Antibody substitutions against the putative HAD-hydrolase YfnB

The target is the putative HAD-hydrolase YfnB from Lachnospiraceae, possibly a single domain of it.

Target sequence: MCQLYQTSLGEDCTPIHDALRVCSILHERGYKVSIITNGRSTTQHSRLSHSELTPMISDLFISEELGCQKPKKEFFDAVFSKLQISVSKALVIGDSLTSDIIGGIQYGIDTCWFNPNGSDNTMSQAPTYEIKQLSELLSIL

Starting antibody Fv, numbered sequentially along each chain: VH: EVQLVESGGGLVQPGGSLRLSCAASGFSLSDYGMSWVRQAPGKGLEWVSVIISSDRTKYADSVKGRFTISRHNSKNTLYLQMNSLRAEDTAVYYCARLQKGRLVWGQGTTVTVSS VL: DIVMTQSPSFLSASVGDRVTITCRASQGDRHLRVAWYQQKPGKAPKLLIYANDELASGVPSRFSGSGSGTEFTLTISSLQPEDFATYYCQQGHKPFIMTFGQGTKLEIK

The predicted pose of the binder on its target:
């Protein structure tokens, strides 16, 4: 069983293009989708409760509730303790090089950098995948 | 049942054009990457082009600028427009579905570029 | 582009033999994923192995894959008459550009 982590929600009130369709197809393919975020608990629960993504999201991991944040090892320890899956069965998807991607790389998780604007990778390390639209995951997964 | 049926191959003179079609059934073409792969007589497999589910495209250097991959999602059909054809483009052309780095293949259509 | 080099290019073997075909990538890391295809004359290639070592549905268990980094192998543990074919390795997970090895033709000894 493979699990996907999506940490980018774009701006506070706007869902990322095509997110619902992509999550639905990945669910049909047998993937579980969870959210990992460094946001505040009340804000993130409010966003998810008003989102059409709610039925597609298996878990929500919020740094404020966990007492630690991305990219720290302790954050990912807490996530994988809850999920009870091998690190090799997971993919971290996010737009933040300094929290999502470096955190995933350092923890040993495959990473997918969501880079819709075509920004340069400023790190010495490369993500496993780079995508400009979420629908590109349908060719990877 | 996943099926890919290529058509549109034939004999064409150098410098000519041809459009290949690949009719897909058993899946939605927009939910996958799609690729063309060719095989010259007696030779190995050569990747030609890919269109991924976001409609972003990539091409082998040998065809860049001459070939265009496209698709029509409501017809569930993949296309390869081949222009400025050369003798070295002679091959069987396979349509293939891409997922997780692997291909599921059609049966191929033959393109012959000859005077 | 990642160049995939197969060895050997030609292999002669008998029914019942164990054979190993190697595919070497010109560059790679722990995330490089390789697929293996079987092709018989006049037919489209058929997927055998994906993600380095995962057996495709309906493929006999005598086929197996292994490897990581830059070196990958396809093994047939006990050759059967229907296994005489040409075999190709392929990479294509980054950045959606695919490359194939040159092929290994497996013939009856």
């Amino acid at each position: 069983m493979c699990q996907l982590y999506q940490t980018s929600l774009g701006e506070d009130c706007t869902p990322i293009h095509d997110a619902l369709r992509v999550c639905s197809i990945l669910h049909e393919r047998g993937y579980k989708v969870s959210i990992i975020t460094n946001g505040r608990s009340t804000t993130q629960h409010s966003r998810l409760s008003h989102s059409e993504l709610t039925p597609m999201i298996s878990d929500l991991f919020i740094s404020e509730e966990l007492g630690c944040q991305k990219p720290k090892k302790e954050f990912f320890d807490a996530v994988f303790s809850k999920l009870q899956i091998s690190v090799s069965k997971a993919l971290v998807i996010g737009d933040s090089l300094t929290s999502d991607i470096i955190g995933g790389i350092q923890y040993g998780i495959d990473t997918c950098w969501f880079n819709p604007n075509g920004s340069d990778n400023t790190m010495s390390q490369a993500p496993t995948y780079e995508i400009k639209q979420l629908s590109e995951l349908l060719s990877i997964l | 049942e996943v099926q890919l049926v290529e058509s549109g191959g034939g004999l064409v003179q150098p410098g000519g054009s041809l459009r290949l079609s690949c009719a897909a059934s058993g899946f939605s073409l927009s939910d996958y990457g799609m690729s063309w792969v060719r095989q010259a007589p007696g030779k190995g497999l050569e990747w030609v082009s890919v269109i991924i589910s976001s409609d972003r495209t990539k091409y082998a250097d040998s065809v860049k600028g001459r070939f265009t991959i496209s698709r029509h999602n409501s017809k569930n059909t993949l296309y390869l427009q081949m222009n400025s054809l050369r003798a070295e483009d002679t091959a069987v052309y396979y349509c293939a579905r891409l997922q997780k780095g692997r291909l599921v293949w059609g049966q191929g259509t033959t393109v012959t570029v000859s005077s | 582009d990642i160049v995939m080099t197969q060895s050997p290019s030609f292999l002669s073997a008998s029914v019942g033999d164990r054979v190993t075909i190697t595919c070497r990538a010109s560059q790679g890391d722990r995330h490089l994923r390789v697929a293996w295809y079987q092709q018989k004359p006049g037919k489209a290639p058929k997927l055998l192995i994906y993600a380095n070592d995962e057996l495709a549905s309906g493929v006999p268990s005598r086929f197996s894959g292994s490897g990581s980094g830059t070196e990958f192998t396809l093994t047939i543990s006990s050759l059967q008459p229907e296994d005489f074919a040409t075999y190709y390795c392929q990479q294509g997970h980054k950045p959606f550009i695919m490359t194939f090895g040159q092929g290994t033709k497996l013939e009856i000894k």

Every structure and binding outcome described here is a computational prediction rather than a measurement.

Problem 1. Is heavy p.Ser54Gln/light p.Phe96Gly predicted to weaken or strengthen association with the target?

Solution. Neither, so the starting design remains the incumbent. In CDR-H2, heavy Gln54 only grazes target Gln133, losing serine's hydrogen bond to target Glu136. In CDR-L3, light Gly96 gives up the ring that lay against target Ser139 and Ile140. Heavy Lys100 and light Pro95 now meet Ile140, and heavy Ser53 hydrogen-bonds to Gln133, perhaps compensating.

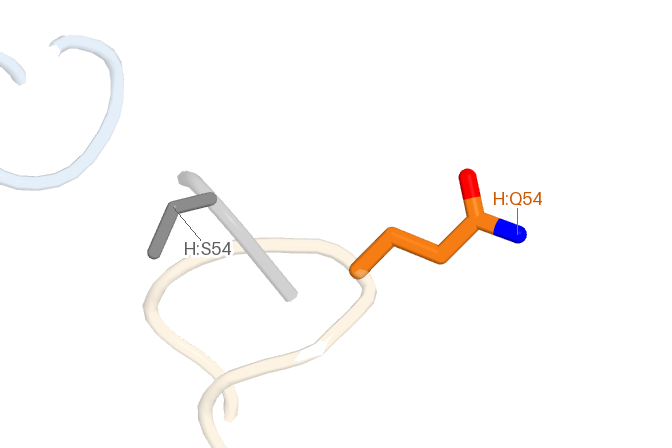
Heavy p.Ser54Gln, with the old binder overlaid on the new pose, old side chain gray and new orange; target residues, blue in close-ups, are too distant to appear. Each close-up shows one of several predicted models, with close polar atoms joined by dashes; the discussion ignores those that don't recur across predictions.

Problem 2. Does the heavy p.Tyr32Gly/p.Ser53Tyr candidate lose predicted affinity?

Solution. Yes, a great deal, and it is dropped. Heavy Tyr32 in CDR-H1 rests against target Arg29 in the incumbent, while heavy Ser53 hydrogen-bonds to target Ser139 and the Ser135 backbone. The candidate cannot be placed reliably, so lost packing and crowding by the new ring are only possible causes.

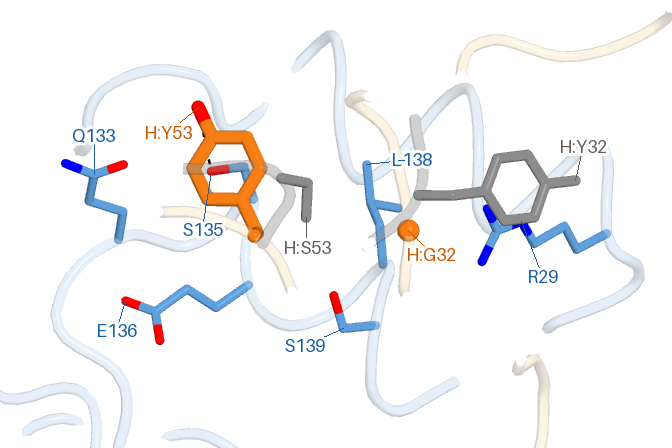
Heavy p.Tyr32Gly/p.Ser53Tyr with target Arg29, Ser135, Glu136 and Ser139.

Problem 3. Suppose heavy p.Asp31Glu/p.Gly33Leu/p.Leu98Ser and light p.His31Lys are introduced. What happens to modelled binding?

Solution. It probably weakens sharply, and the incumbent stays. Originally, heavy Asp31 forms a salt bridge with target Arg21, heavy Gly33 hydrogen-bonds through its backbone to target Ser139, heavy Leu98 brushes that serine, and light His31 hydrogen-bonds to target Asp110. No trustworthy pose emerges. Leucine may not fit where glycine sits, but no substitution can be singled out.

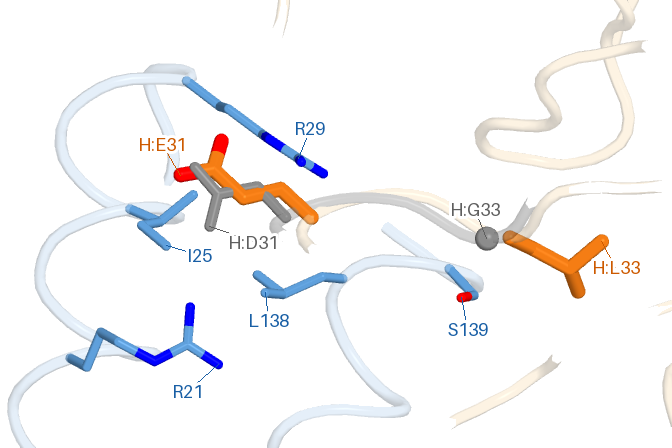
Heavy p.Asp31Glu/p.Gly33Leu with target Arg21, Ile25, Arg29 and Ser139.

Problem 4. What is your best estimate of how heavy p.Ser53His affects binding?

Solution. It weakens it, by this estimate, and is set aside. Histidine leans on target Glu136 but loses serine's hydrogen bonds to target Ser135 and Ser139. This lone substitution suggests that a small hydroxyl side chain suits the close approach to this helix better than a ring.

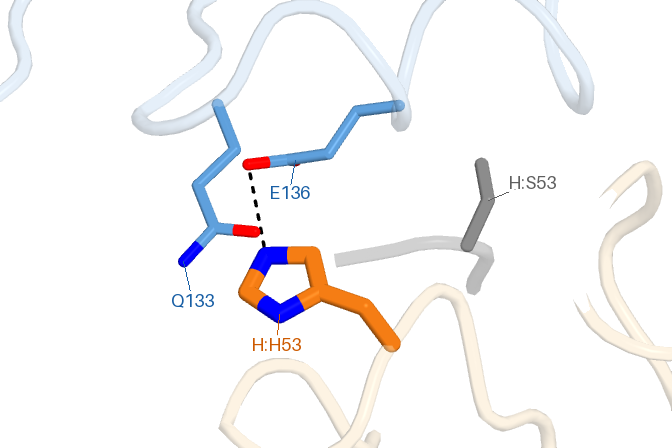
Heavy p.Ser53His near target Gln133 and Glu136, with the old binder overlaid on the new pose.

Problem 5. In short, what is the expected effect of heavy p.Asp31Leu/light p.Phe96Ile?

Solution. It is expected to diminish binding, so neither substitution is kept. Heavy Leu31 retains a backbone hydrogen bond to target Arg29 but loses the Arg21 salt bridge and Ile25 packing. Light Ile96 lets go of target Ser139 and Ile140. Since glycine is tolerated at light 96 in candidate 1, suspicion leans toward heavy 31, without proof.

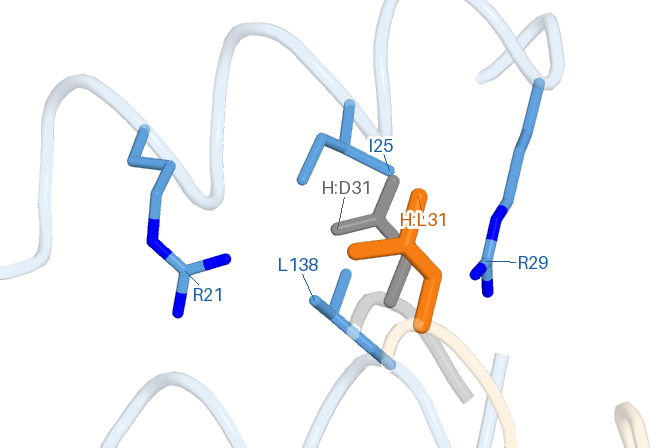
Heavy p.Asp31Leu with target Arg21, Ile25 and Arg29.

Problem 6. Does heavy p.Asp31Glu/p.Ser54Gln weaken or strengthen the modelled association?

Solution. It does neither, leaving the incumbent in place. Heavy Glu31 keeps its contacts with target Ile25 and Arg29, but loses the Arg21 salt bridge and approaches the like-charged target Glu28. Heavy Gln54 again releases target Glu136, while heavy Ser53 gains a hydrogen bond to target Gln133. The salt bridge itself therefore seems dispensable here.

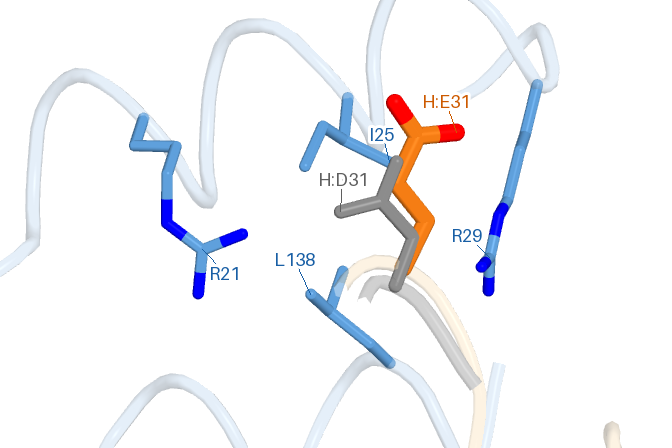
Heavy p.Asp31Glu with target Arg21, Ile25 and Arg29.

Problem 7. Is the heavy p.Ser30Asp/p.Asp31Trp candidate predicted to lose affinity?

Solution. Yes, and it is discarded. Heavy position 30 meets target Arg21 only faintly, before and after. Heavy Trp31 preserves the contacts with target Ile25 and Arg29 but cannot form a salt bridge. Together with the leucine and glutamate results, this hints that an acid suits a site flanked by arginines, although heavy Asp30 may share responsibility.

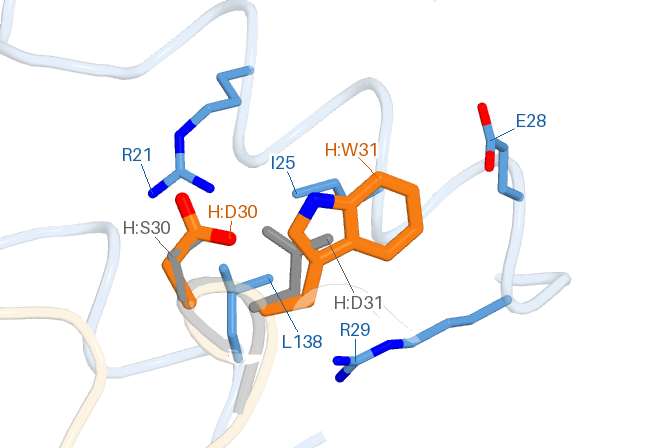
Heavy p.Ser30Asp/p.Asp31Trp with target Arg21, Ile25, Glu28 and Arg29.

Problem 8. If heavy p.Ser54Met/p.Arg56Phe is introduced, what becomes of predicted binding?

Solution. It probably weakens greatly, so the incumbent holds. Both original CDR-H2 residues engage target Glu136, heavy Ser54 by a hydrogen bond and heavy Arg56 by a salt bridge, despite nearby target Lys132. The candidate's pose is too uncertain to read, but hydrophobic replacements plausibly leave that carboxylate without partners.

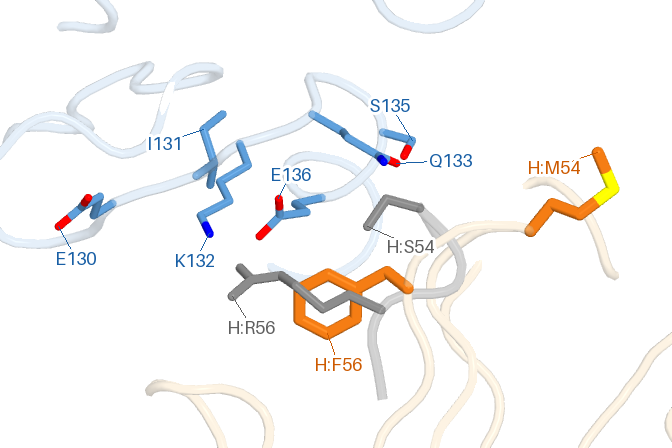
Heavy p.Ser54Met/p.Arg56Phe with target Lys132, Gln133 and Glu136.

Problem 9. Would you estimate that heavy p.Gln99Tyr strengthens, weakens or preserves binding?

Solution. The estimate is weaker binding, and glutamine stays. Heavy Gln99 in CDR-H3 lies against the target's terminal Leu141 and hydrogen-bonds to its backbone. Tyrosine makes no lasting contact, suggesting that a flexible amide reaches this chain end better than a rigid ring.

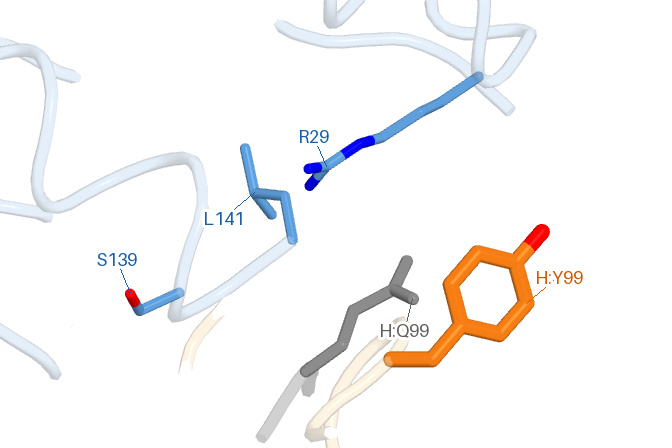
Heavy p.Gln99Tyr with target Arg29, Ser139 and Leu141.

Problem 10. Briefly, what effect is expected from light p.His31Ser/p.Pro95Thr?

Solution. Enhanced binding is expected, and this candidate becomes the incumbent. In CDR-L1, light Ser31 gives up histidine's hydrogen bond to target Asp110 and just brushes target Thr128. Light position 95 has no stable contact either way. New hydrogen bonds join heavy Ser53 to the target Ser139 backbone and light His93 to the target Ile140 backbone, so the benefit may be indirect.

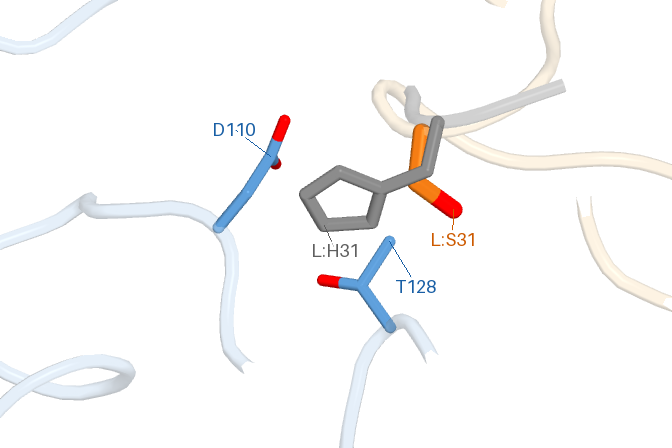
Light p.His31Ser with target Asp110 and Thr128.

Problem 11. Do heavy p.Ile52Leu/p.Lys100Arg/p.Gly101Asp and light p.Lys94Gly weaken or strengthen the computed association?

Solution. They strengthen it in the model, and all are carried forward. Heavy Leu52 keeps target Glu136 but releases Ser139. Heavy Arg100 shifts the backbone hydrogen bond made by lysine from target Ser139 to Ile140 and reaches target Met1. Heavy Asp101 hydrogen-bonds to target Tyr129, where glycine offered nothing. Light position 94 stays marginal, and light His93 loses its Tyr129 and Ile140 contacts. The CDR-H3 rearrangement may help, but credit belongs to the group.

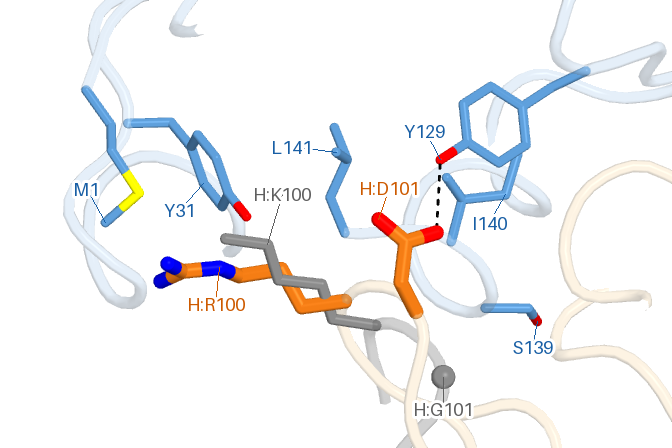
Heavy p.Lys100Arg/p.Gly101Asp with target Met1, Tyr129, Ser139, Ile140 and Leu141.

Problem 12. Does the light p.Ser31Asn candidate lose affinity in the model?

Solution. No, it gains predicted affinity and takes over as incumbent. Serine lay against target Thr128, whereas asparagine only skims Thr128 and Asp110. Its neighbors engage instead: light Asp29 hydrogen-bonds backbone to backbone with target Ala126, and light Arg30 meets Ala126 and hydrogen-bonds to the target Pro127 backbone. Asparagine may help by repositioning CDR-L1.

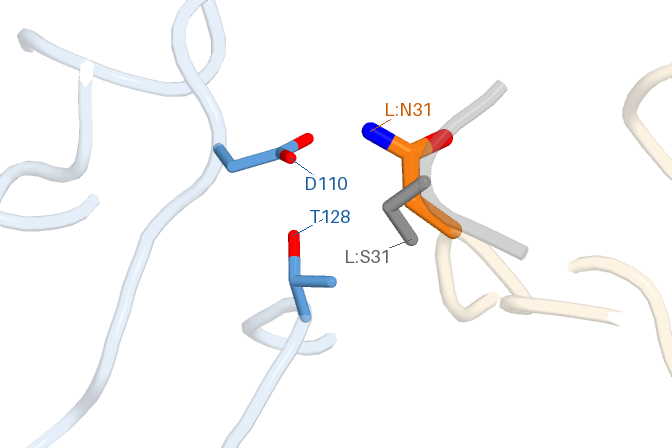
Light p.Ser31Asn with target Asp110 and Thr128.

Problem 13. Suppose heavy p.Leu103Val/light p.Asp29Asn is introduced. How does predicted binding respond?

Solution. It likely improves, giving a new incumbent. Heavy position 103 stays clear of the target, and light Asn29 loses the backbone hydrogen bond to target Ala126. Elsewhere, light Glu54 gains a salt bridge with target Lys89 and heavy Gln99 regains its Leu141 hydrogen bond, while heavy Asp101 and light Arg30 each lose one. Contacts at the substituted positions do not explain the gain.

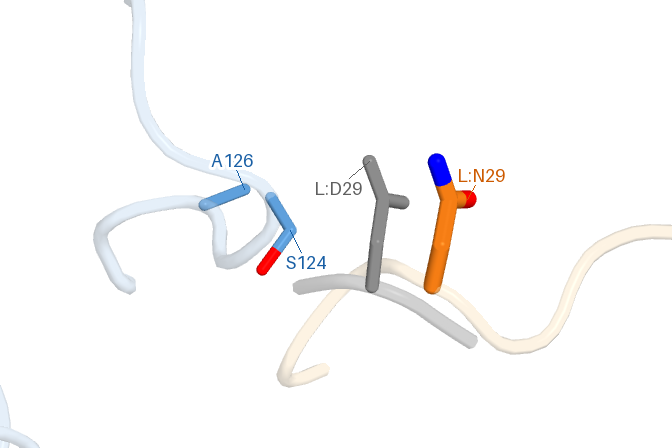
Light p.Asp29Asn with target Ser124 and Ala126.

Problem 14. By your best estimate, does light p.Asn29Ser/p.Asn31Ser strengthen, weaken or preserve binding?

Solution. It roughly preserves it, by this estimate, so the incumbent is retained. Light Ser29 loses faint contacts with target Ser124 and Ala126, while light Ser31 gains a hydrogen bond to the Ala126 backbone. Asparagine's advantage at light 31 apparently depends on its surroundings.

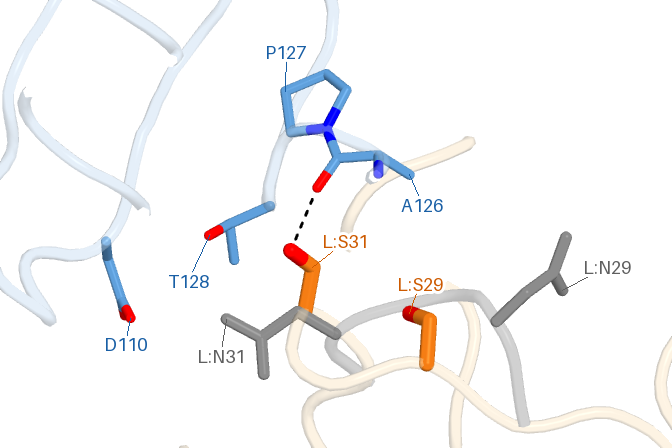
Light p.Asn29Ser/p.Asn31Ser with target Asp110, Ala126, Pro127 and Thr128.

The best design overall is candidate 13, which has a confidently modelled interface and is predicted to bind far better than the start. It carries heavy p.Ile52Leu/p.Lys100Arg/p.Gly101Asp/p.Leu103Val and light p.Asp29Asn/p.His31Asn/p.Lys94Gly/p.Pro95Thr.

Final sequence: VH: EVQLVESGGGLVQPGGSLRLSCAASGFSLSDYGMSWVRQAPGKGLEWVSVILSSDRTKYADSVKGRFTISRHNSKNTLYLQMNSLRAEDTAVYYCARLQRDRVVWGQGTTVTVSS VL: DIVMTQSPSFLSASVGDRVTITCRASQGNRNLRVAWYQQKPGKAPKLLIYANDELASGVPSRFSGSGSGTEFTLTISSLQPEDFATYYCQQGHGTFIMTFGQGTKLEIK

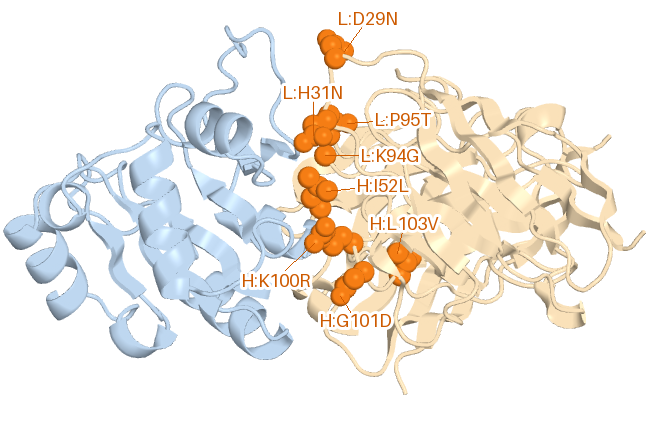
The final complex, with the target pale blue, the binder pale orange and side chains differing from the start as orange spheres.

The predictions favor a binder that holds the target's C-terminal stretch, Ser135 to Leu141, with well-placed polar groups. That means a small hydroxyl at heavy 53, a flexible amide at heavy 99 and, less certainly, glycine at heavy 33 and a polar serine and positive arginine at heavy 54 and 56 facing target Glu136. Beside target Arg21, Ile25 and Arg29, they lean toward an acid at heavy 31, with Tyr32 retained for packing.

The favored design also sets heavy Arg100 against target Tyr129 and Ile140, and pairs light Arg33 and Glu54 with target Asp110 and Lys89. Small polar residues suit light 29 and 31, while light Phe96 touches the target but appears replaceable in at least one setting. The predictions argue most directly against rings at heavy 53 and 99 and, from combined substitutions only, against hydrophobic replacements at heavy 31, 33, 54 and 56.